The surface this binder covered was a patch of β-strands, flanked by loops and a stretch of helix, on the TGS domain of threonine–tRNA ligase from Acidobacterium capsulatum. Valines and leucines lay there among charged side chains and exposed backbone.

The target sequence: KQIQVTLPDGTVKTFPAGTTPFQVAESISPRLAQAAVVARIQTTQPAAATVTAGSEADSKTASEAAMYSAADPGAPRLVDLSTPLEEDVQLALLT

The starting design, a helical minibinder of 65 residues: SSDEKAKERLLEKIAPAMAETVESRFGVSKEEFYRQIRERGKKAVLFEYAEKLKLGRLARFLKNI

This is the structural model for those sequences.
Amino acid sequence: KQIQVTLPDGTVKTFPAGTTPFQVAESISPRLAQAAVVARIQTTQPAAATVTAGSEADSKTASEAAMYSAADPGAPRLVDLSTPLEEDVQLALLT
Amino acid sequence: SSDEKAKERLLEKIAPAMAETVESRFGVSKEEFYRQIRERGKKAVLFEYAEKLKLGRLARFLKNI
């Protein structure tokens, strides 16, 4: 299984699931991997949820969208550089 | 010195992201988080939460500055 990691400059890189932020940093440069102290990640949200909300044709769909919006799945969080990444994320390496 | 300014800029980037993470994981409001910083200092508070969040590299960094 592959995951897509989006960097702050918008670059998207593909890695195997289980890849760590340290390994992502190494793929960019060993200097970055040595300098980073923590990773900030945010789960990449699919754009389809916004388009579905704009369709206005189906009340059942609106009810399901309301249930899914009760939690904020895209809130950024700090993780250690050794934390395996299992889903698509936006990743910033803080140095 | 320039090294101290670089470390402070890094702590300034970390503090808001830590506030977000701590609120989500432990229910501590951002206002309470920043109150702790004002009372006990930025380094001390960030180090304690880095340990609670198991952010080993960050905790090691904060211990050594």

Nothing here was measured in a lab: both the structures and the effects on binding were computed predictions.

Two parts of the starting binder met the target. On helix 1, L10 rested against target L94 and T95, A17 against target R40 and L78, and M18 against target L78. T21 leaned on target R77 and hydrogen-bonded to the backbone of target L78.

The other part was a loop and helix 4. Loop residue L55 sat among target V38, L78, V79 and D80, while the backbones of G56 and R57 hydrogen-bonded to that aspartate. R57 also reached the backbone of target A33, L58 paired its backbone with that of target V37, and F61 lay against the same valine. Throughout, residues belong to the binder unless marked as the target's.

The first design combined E8A and F61W, and the computed verdict was beneficial. Position 8, on helix 1, had no steady target contact either way. Tryptophan at 61 still lay against target V37, while R57 lost touch with target F22. A larger ring may have covered the valine better, or alanine may have steadied its helix. Both swaps went into the current lead.

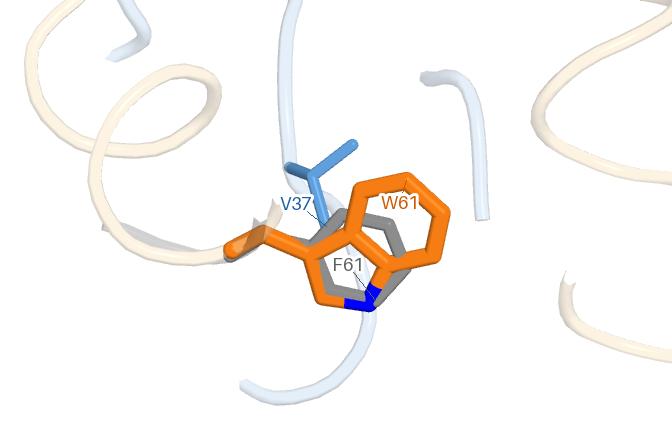
F61W beside target V37, with the old side chain in gray, the new one in orange and the target residue in blue. These views use one predicted model apiece and draw its polar contacts as dashes; the text counts only contacts that most of the models share.

The model said that P16E, K52E and W61F left the interface about as strong as before. Positions 16 and 52, on helices 1 and 3, stayed clear of the target, and phenylalanine still met target V37. Either aromatic ring seemed to serve in this company, and the current lead stayed.

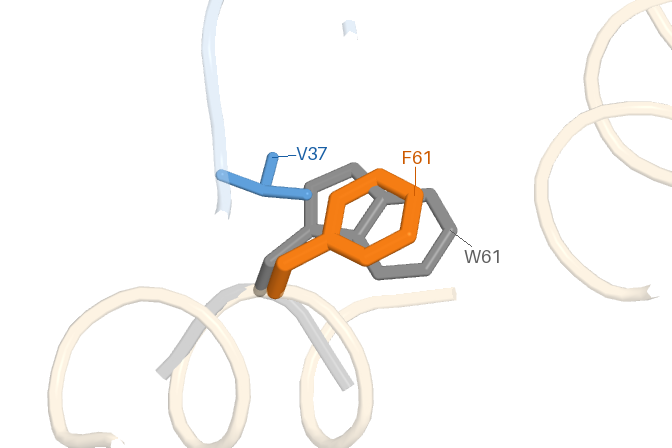
W61F next to target V37.

Swapping in E12D, E23R and F26L, all on helix 1, gave a stronger predicted binder. Only R23 reached the target, grazing its D72 and A75, while L55 lost contact with target D80. Trading a negative charge for a positive one near an aspartate plausibly helped, although the three effects could not be separated. This design became the current lead.

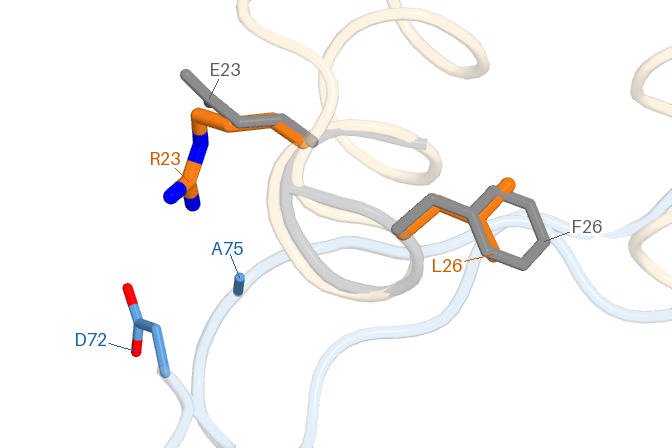
E23R and F26L, with target D72 and A75.

Predicted binding after K5A, A59V and K63R was about the same. None of these positions, on helices 1 and 4, steadily touched the target. Elsewhere, K13 gained a hydrogen bond to the backbone of target T95 and R57 lost one to that of target A36, perhaps an even trade. The swaps were dropped.

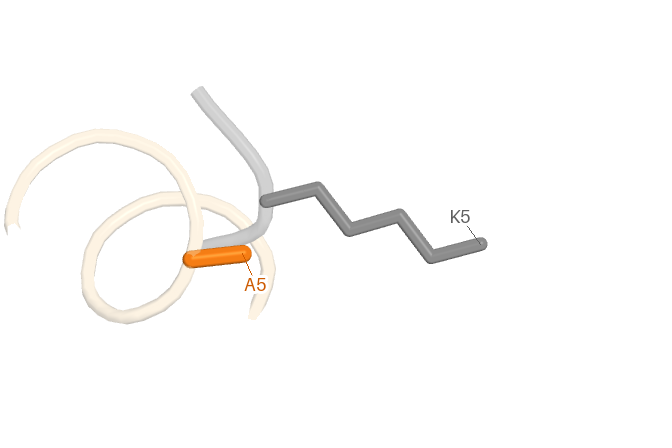
K5A, with no target residue close enough to draw.

Adding K42A and K63E was expected to make binding far weaker, and neither was kept. Neither position, on helices 3 and 4 respectively, contacted the target, though R57 lost its hydrogen bond to the backbone of target Q34. The contacts explained little here; the lysines may have mattered to the binder's fold or overall charge.

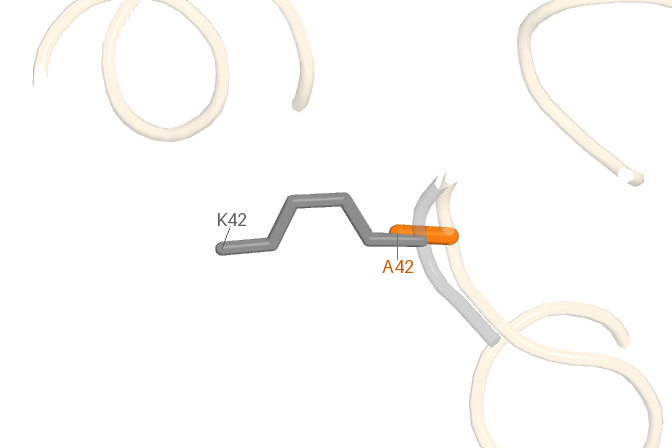
K42A, with no target residue within drawing range.

For K42A with G56A, the computed verdict was strongly detrimental. A56 kept glycine's backbone hydrogen bond to target D80, and no contact was lost, so the interface offered no explanation. Suspicion fell on K42A, shared with the previous design. The current lead stood.

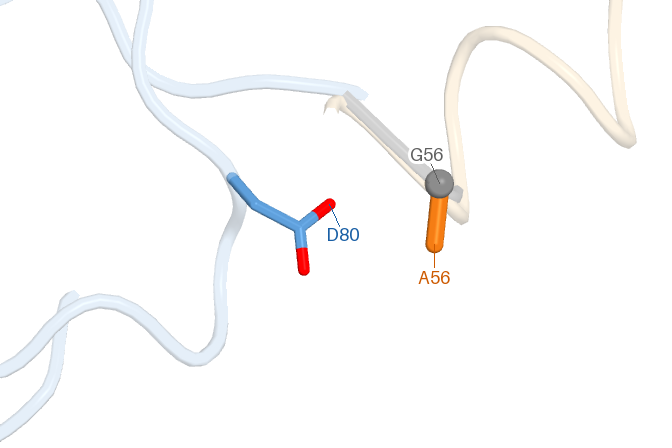
G56A beside target D80.

According to the model, T21V and G56Y greatly weakened the interface. Valine rested against target R77 and L78, but without threonine's hydroxyl it lost the hydrogen bond to the latter's backbone. Y56 kept its backbone bond to target D80 and also pressed against that residue. The missing hydroxyl or the added bulk could have been responsible, and both swaps were discarded.

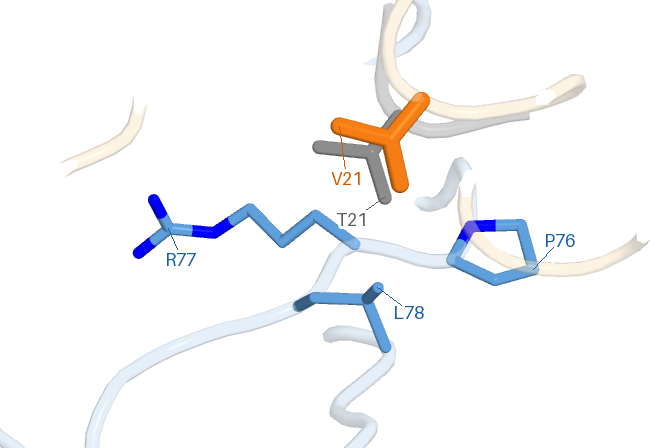
T21V with target P76, R77 and L78.

Swapping in T21E, R23L and L58D left a far weaker predicted binder, which could not be reliably placed on the target. The swaps removed the threonine bonded to target L78, the arginine near target D72 and the leucine against target V38. Burying a charge against valine is costly, so L58D was a plausible contributor. None was carried forward.

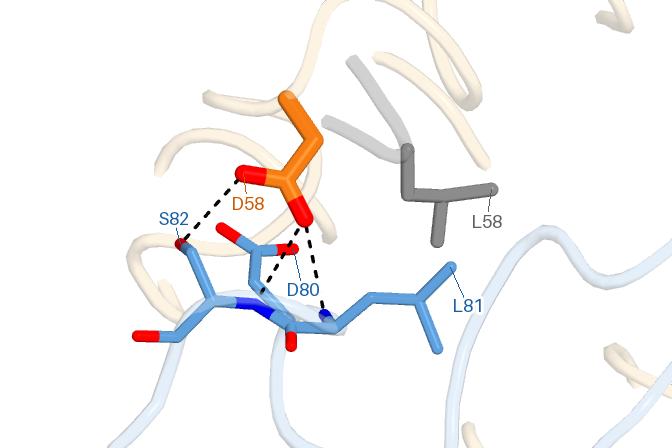
L58D with target D80, L81 and S82, with the old binder laid onto the new pose.

Modelled binding after S24L and K54V was weaker, so the current lead held. Position 24 went from brushing target A71 and A75 to brushing target R77, and loop position 54 still skimmed target D80. Meanwhile, L10, T21 and L55 lost their packing against target V37, R77 and V38, respectively. Greasier side chains at the rim may have shifted how the binder sat.

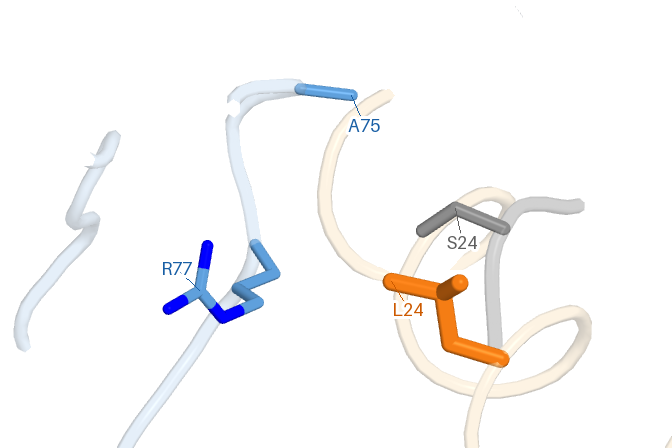
S24L near target A75 and R77.

Adding K5A, K7R and K54G was predicted to weaken binding greatly, and the design was set aside. Positions 5 and 7 stayed off the target, and 54 remained marginal to target D80. Contacts shifted along helix 1, and R57 lost its bond to target Q34. Glycine may have loosened the loop leading into helix 4.

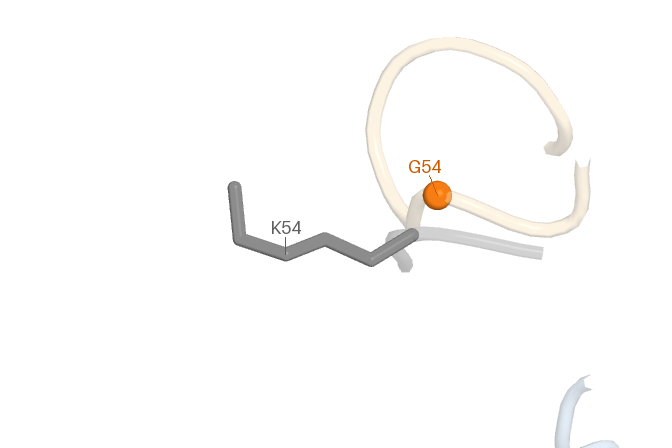
K54G, with no target residue near enough to show.

The computed verdict on L10T and A17Y was detrimental. Leucine had nestled against target V37, L94 and T95, whereas threonine only grazed the last of these. Y17 kept target L78 and added target R40, but R57 lost its bonds to target Q34 and A36. Lost hydrophobic cover or a wedging tyrosine could have explained this, and neither swap was retained.

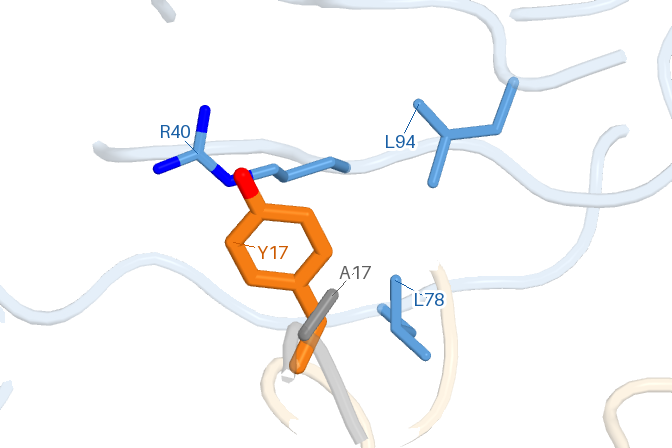
A17Y with target R40, L78 and L94.

The model said that R23E, K42A and F47Y weakened the interface severely. E23 lost arginine's light touch on target D72 and A75, consistent with charge repulsion, and T21 slipped off target R77. Positions 42 and 47 on helix 3 made no steady target contact, but with K42A present again, the charge reversal could not take all the blame. The current lead remained.

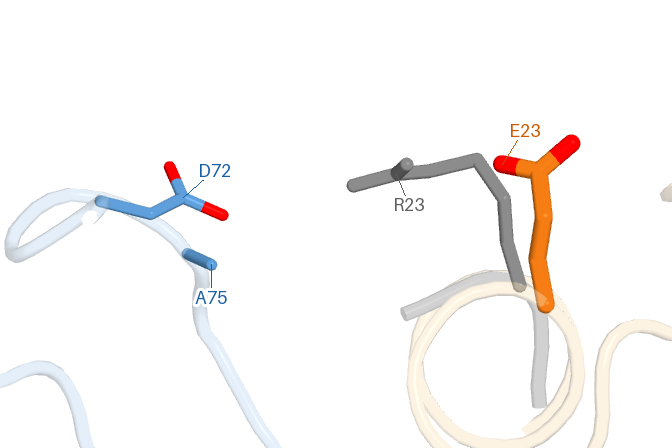
R23E near target D72 and A75.

Swapping in R25D and R57L produced a much weaker predicted binder, which was dropped. D25 lost a faint contact with target R77. L57 still touched target V37 and L81 and kept its backbone bond to target D80, but the hydrogen bonds to the target backbone at A33, Q34 and A36 vanished. Leucine can mimic arginine's greasy stem but not its polar tip, which was the likely cost.

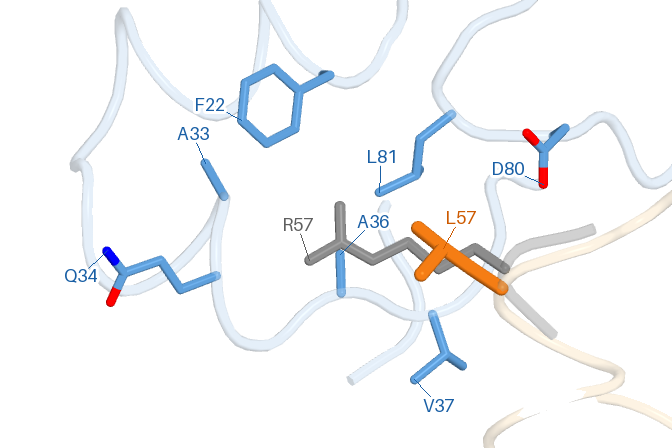
R57L among target F22, A33, Q34, A36, V37, D80 and L81.

Computed binding after K13E, R25Q and W61F was weaker. Position 13 moved from grazing target T95 to resting on target L94, while Q25 still skimmed target R77. F61 kept target V37, but L10 lost it. Since W61F had been tolerated earlier, the loss of positive charge on helix 1 was a possible cause. The current lead was unchanged.

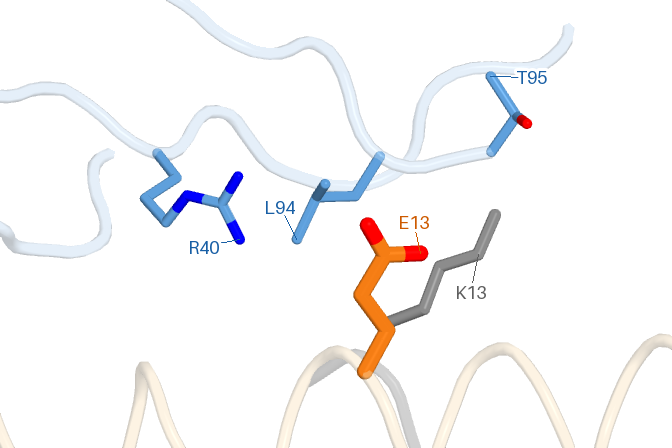
K13E with target R40, L94 and T95.

Adding D3Y and K54G was expected to leave binding far weaker. Position 3 had no steady target contact and G54 only skimmed target D80, yet L10 lost target V37 and R57 lost its bond to target Q34. Both losses echoed the earlier K54G design, supporting the idea of an overly flexible loop. Neither swap was kept.

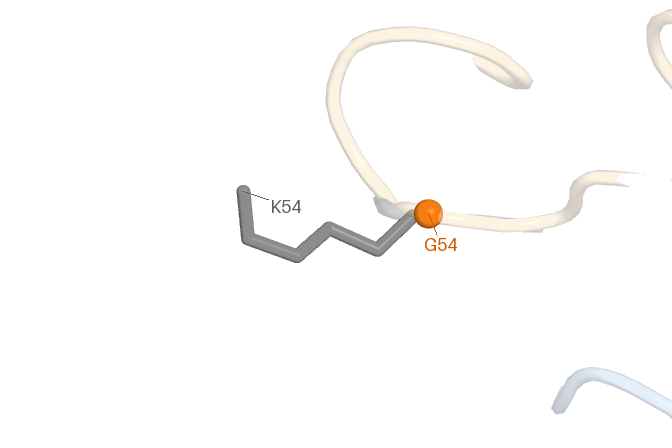
K54G, with no target residue close enough to appear.

For R25K and K54N, the computed verdict was inconsequential, and the current lead stayed. K25 brushed target L78 as well as R77, and N54 remained at the edge of target D80. Position 54 evidently did not need a charge: a polar side chain seemed sufficient, whereas valine and glycine had both accompanied losses.

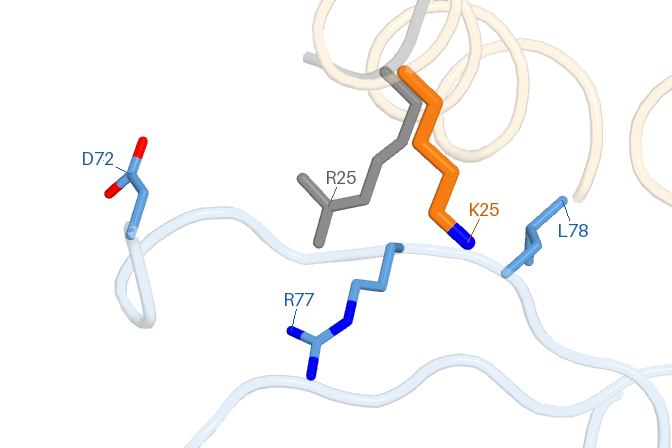
R25K near target D72, R77 and L78.

In the model, L10T and L55I left the strength of the interface essentially intact. T10 gave up target V37 and L94 but hydrogen-bonded to the backbone of target T95, as did K13. I55 held target V38 and L78 while trading target V79 for D80. The new bonds, absent from the earlier L10T design, may have offset the lost packing. The swaps were not adopted.

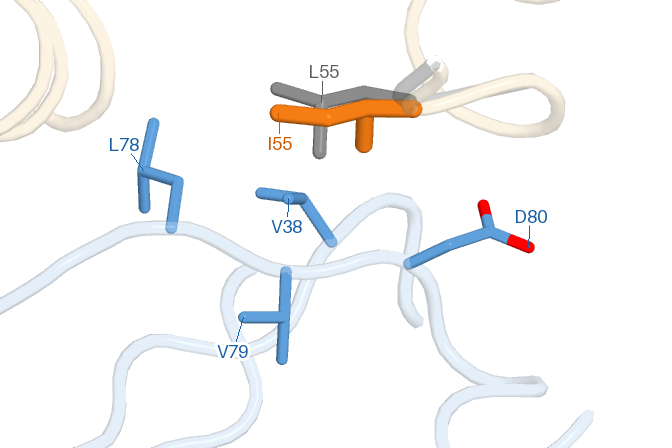
L55I with target V38, L78, V79 and D80.

Swapping in P16E and G56A gave a slightly stronger predicted binder, which became the current lead. E16 made no steady target contact, A56 preserved the backbone bond to target D80, and L55 regained its contact with that aspartate. Replacing proline and glycine may have stabilized the helices, though neither swap was tested alone. The result also pointed further toward K42A as the problem in its earlier pairing with G56A.

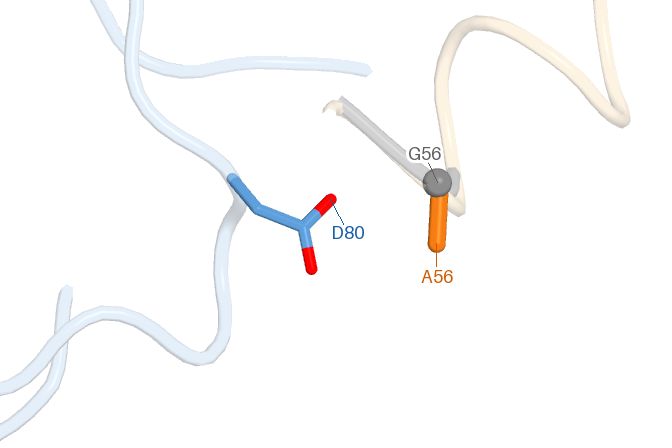
G56A next to target D80.

Adding R57D and W61D was predicted to make binding far weaker, and no trustworthy placement on the target emerged. Aspartate could neither donate arginine's hydrogen bonds to the target backbone nor cover target V37 as tryptophan had, and it may have been repelled by target D80. Both swaps were rejected.

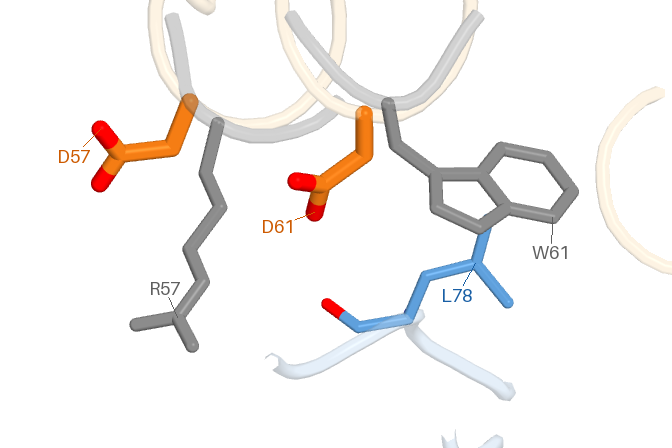
R57D and W61D with target L78, with the old binder laid onto the new pose.

The best design overall therefore carried E8A, E12D, P16E, E23R, F26L, G56A and F61W. It was predicted to bind far better than the starting design, with a confidently modelled interface.

Its sequence: SSDEKAKARLLDKIAEAMAETVRSRLGVSKEEFYRQIRERGKKAVLFEYAEKLKLARLARWLKNI

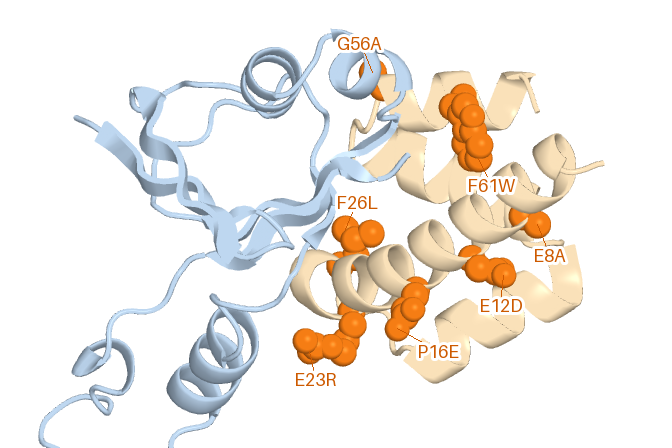
The final complex, with the target in pale blue, the binder in pale orange and side chains that differ from the start as orange spheres.

Against this target, the predictions favored hydrophobic cover for the strands, fixed in place by hydrogen bonds to exposed backbone. L55 and L58 covered target V38, A17 and M18 met target L78, and L10 and an aromatic ring at 61 met target V37. Isoleucine at 55 and threonine at 10 were tolerated together. The favored polar anchors were threonine at 21, bonded to target L78, and arginine at 57, bonded to target A33, Q34 and A36. The binder's backbone at 56 to 58 held target D80 and V37, with a small side chain preferred at 56.

At the rim, the predictions favored arginine at 23, which formed a salt bridge with target D72 in the final design, and lysine or asparagine at 54. They also favored keeping K42, despite its lack of target contact. Although the swaps always came in groups, the predicted losses argued against acidic residues at 21, 57, 58 or 61, purely hydrophobic replacements for T21 or R57, tyrosine at 17 or 56, and glycine or valine at 54.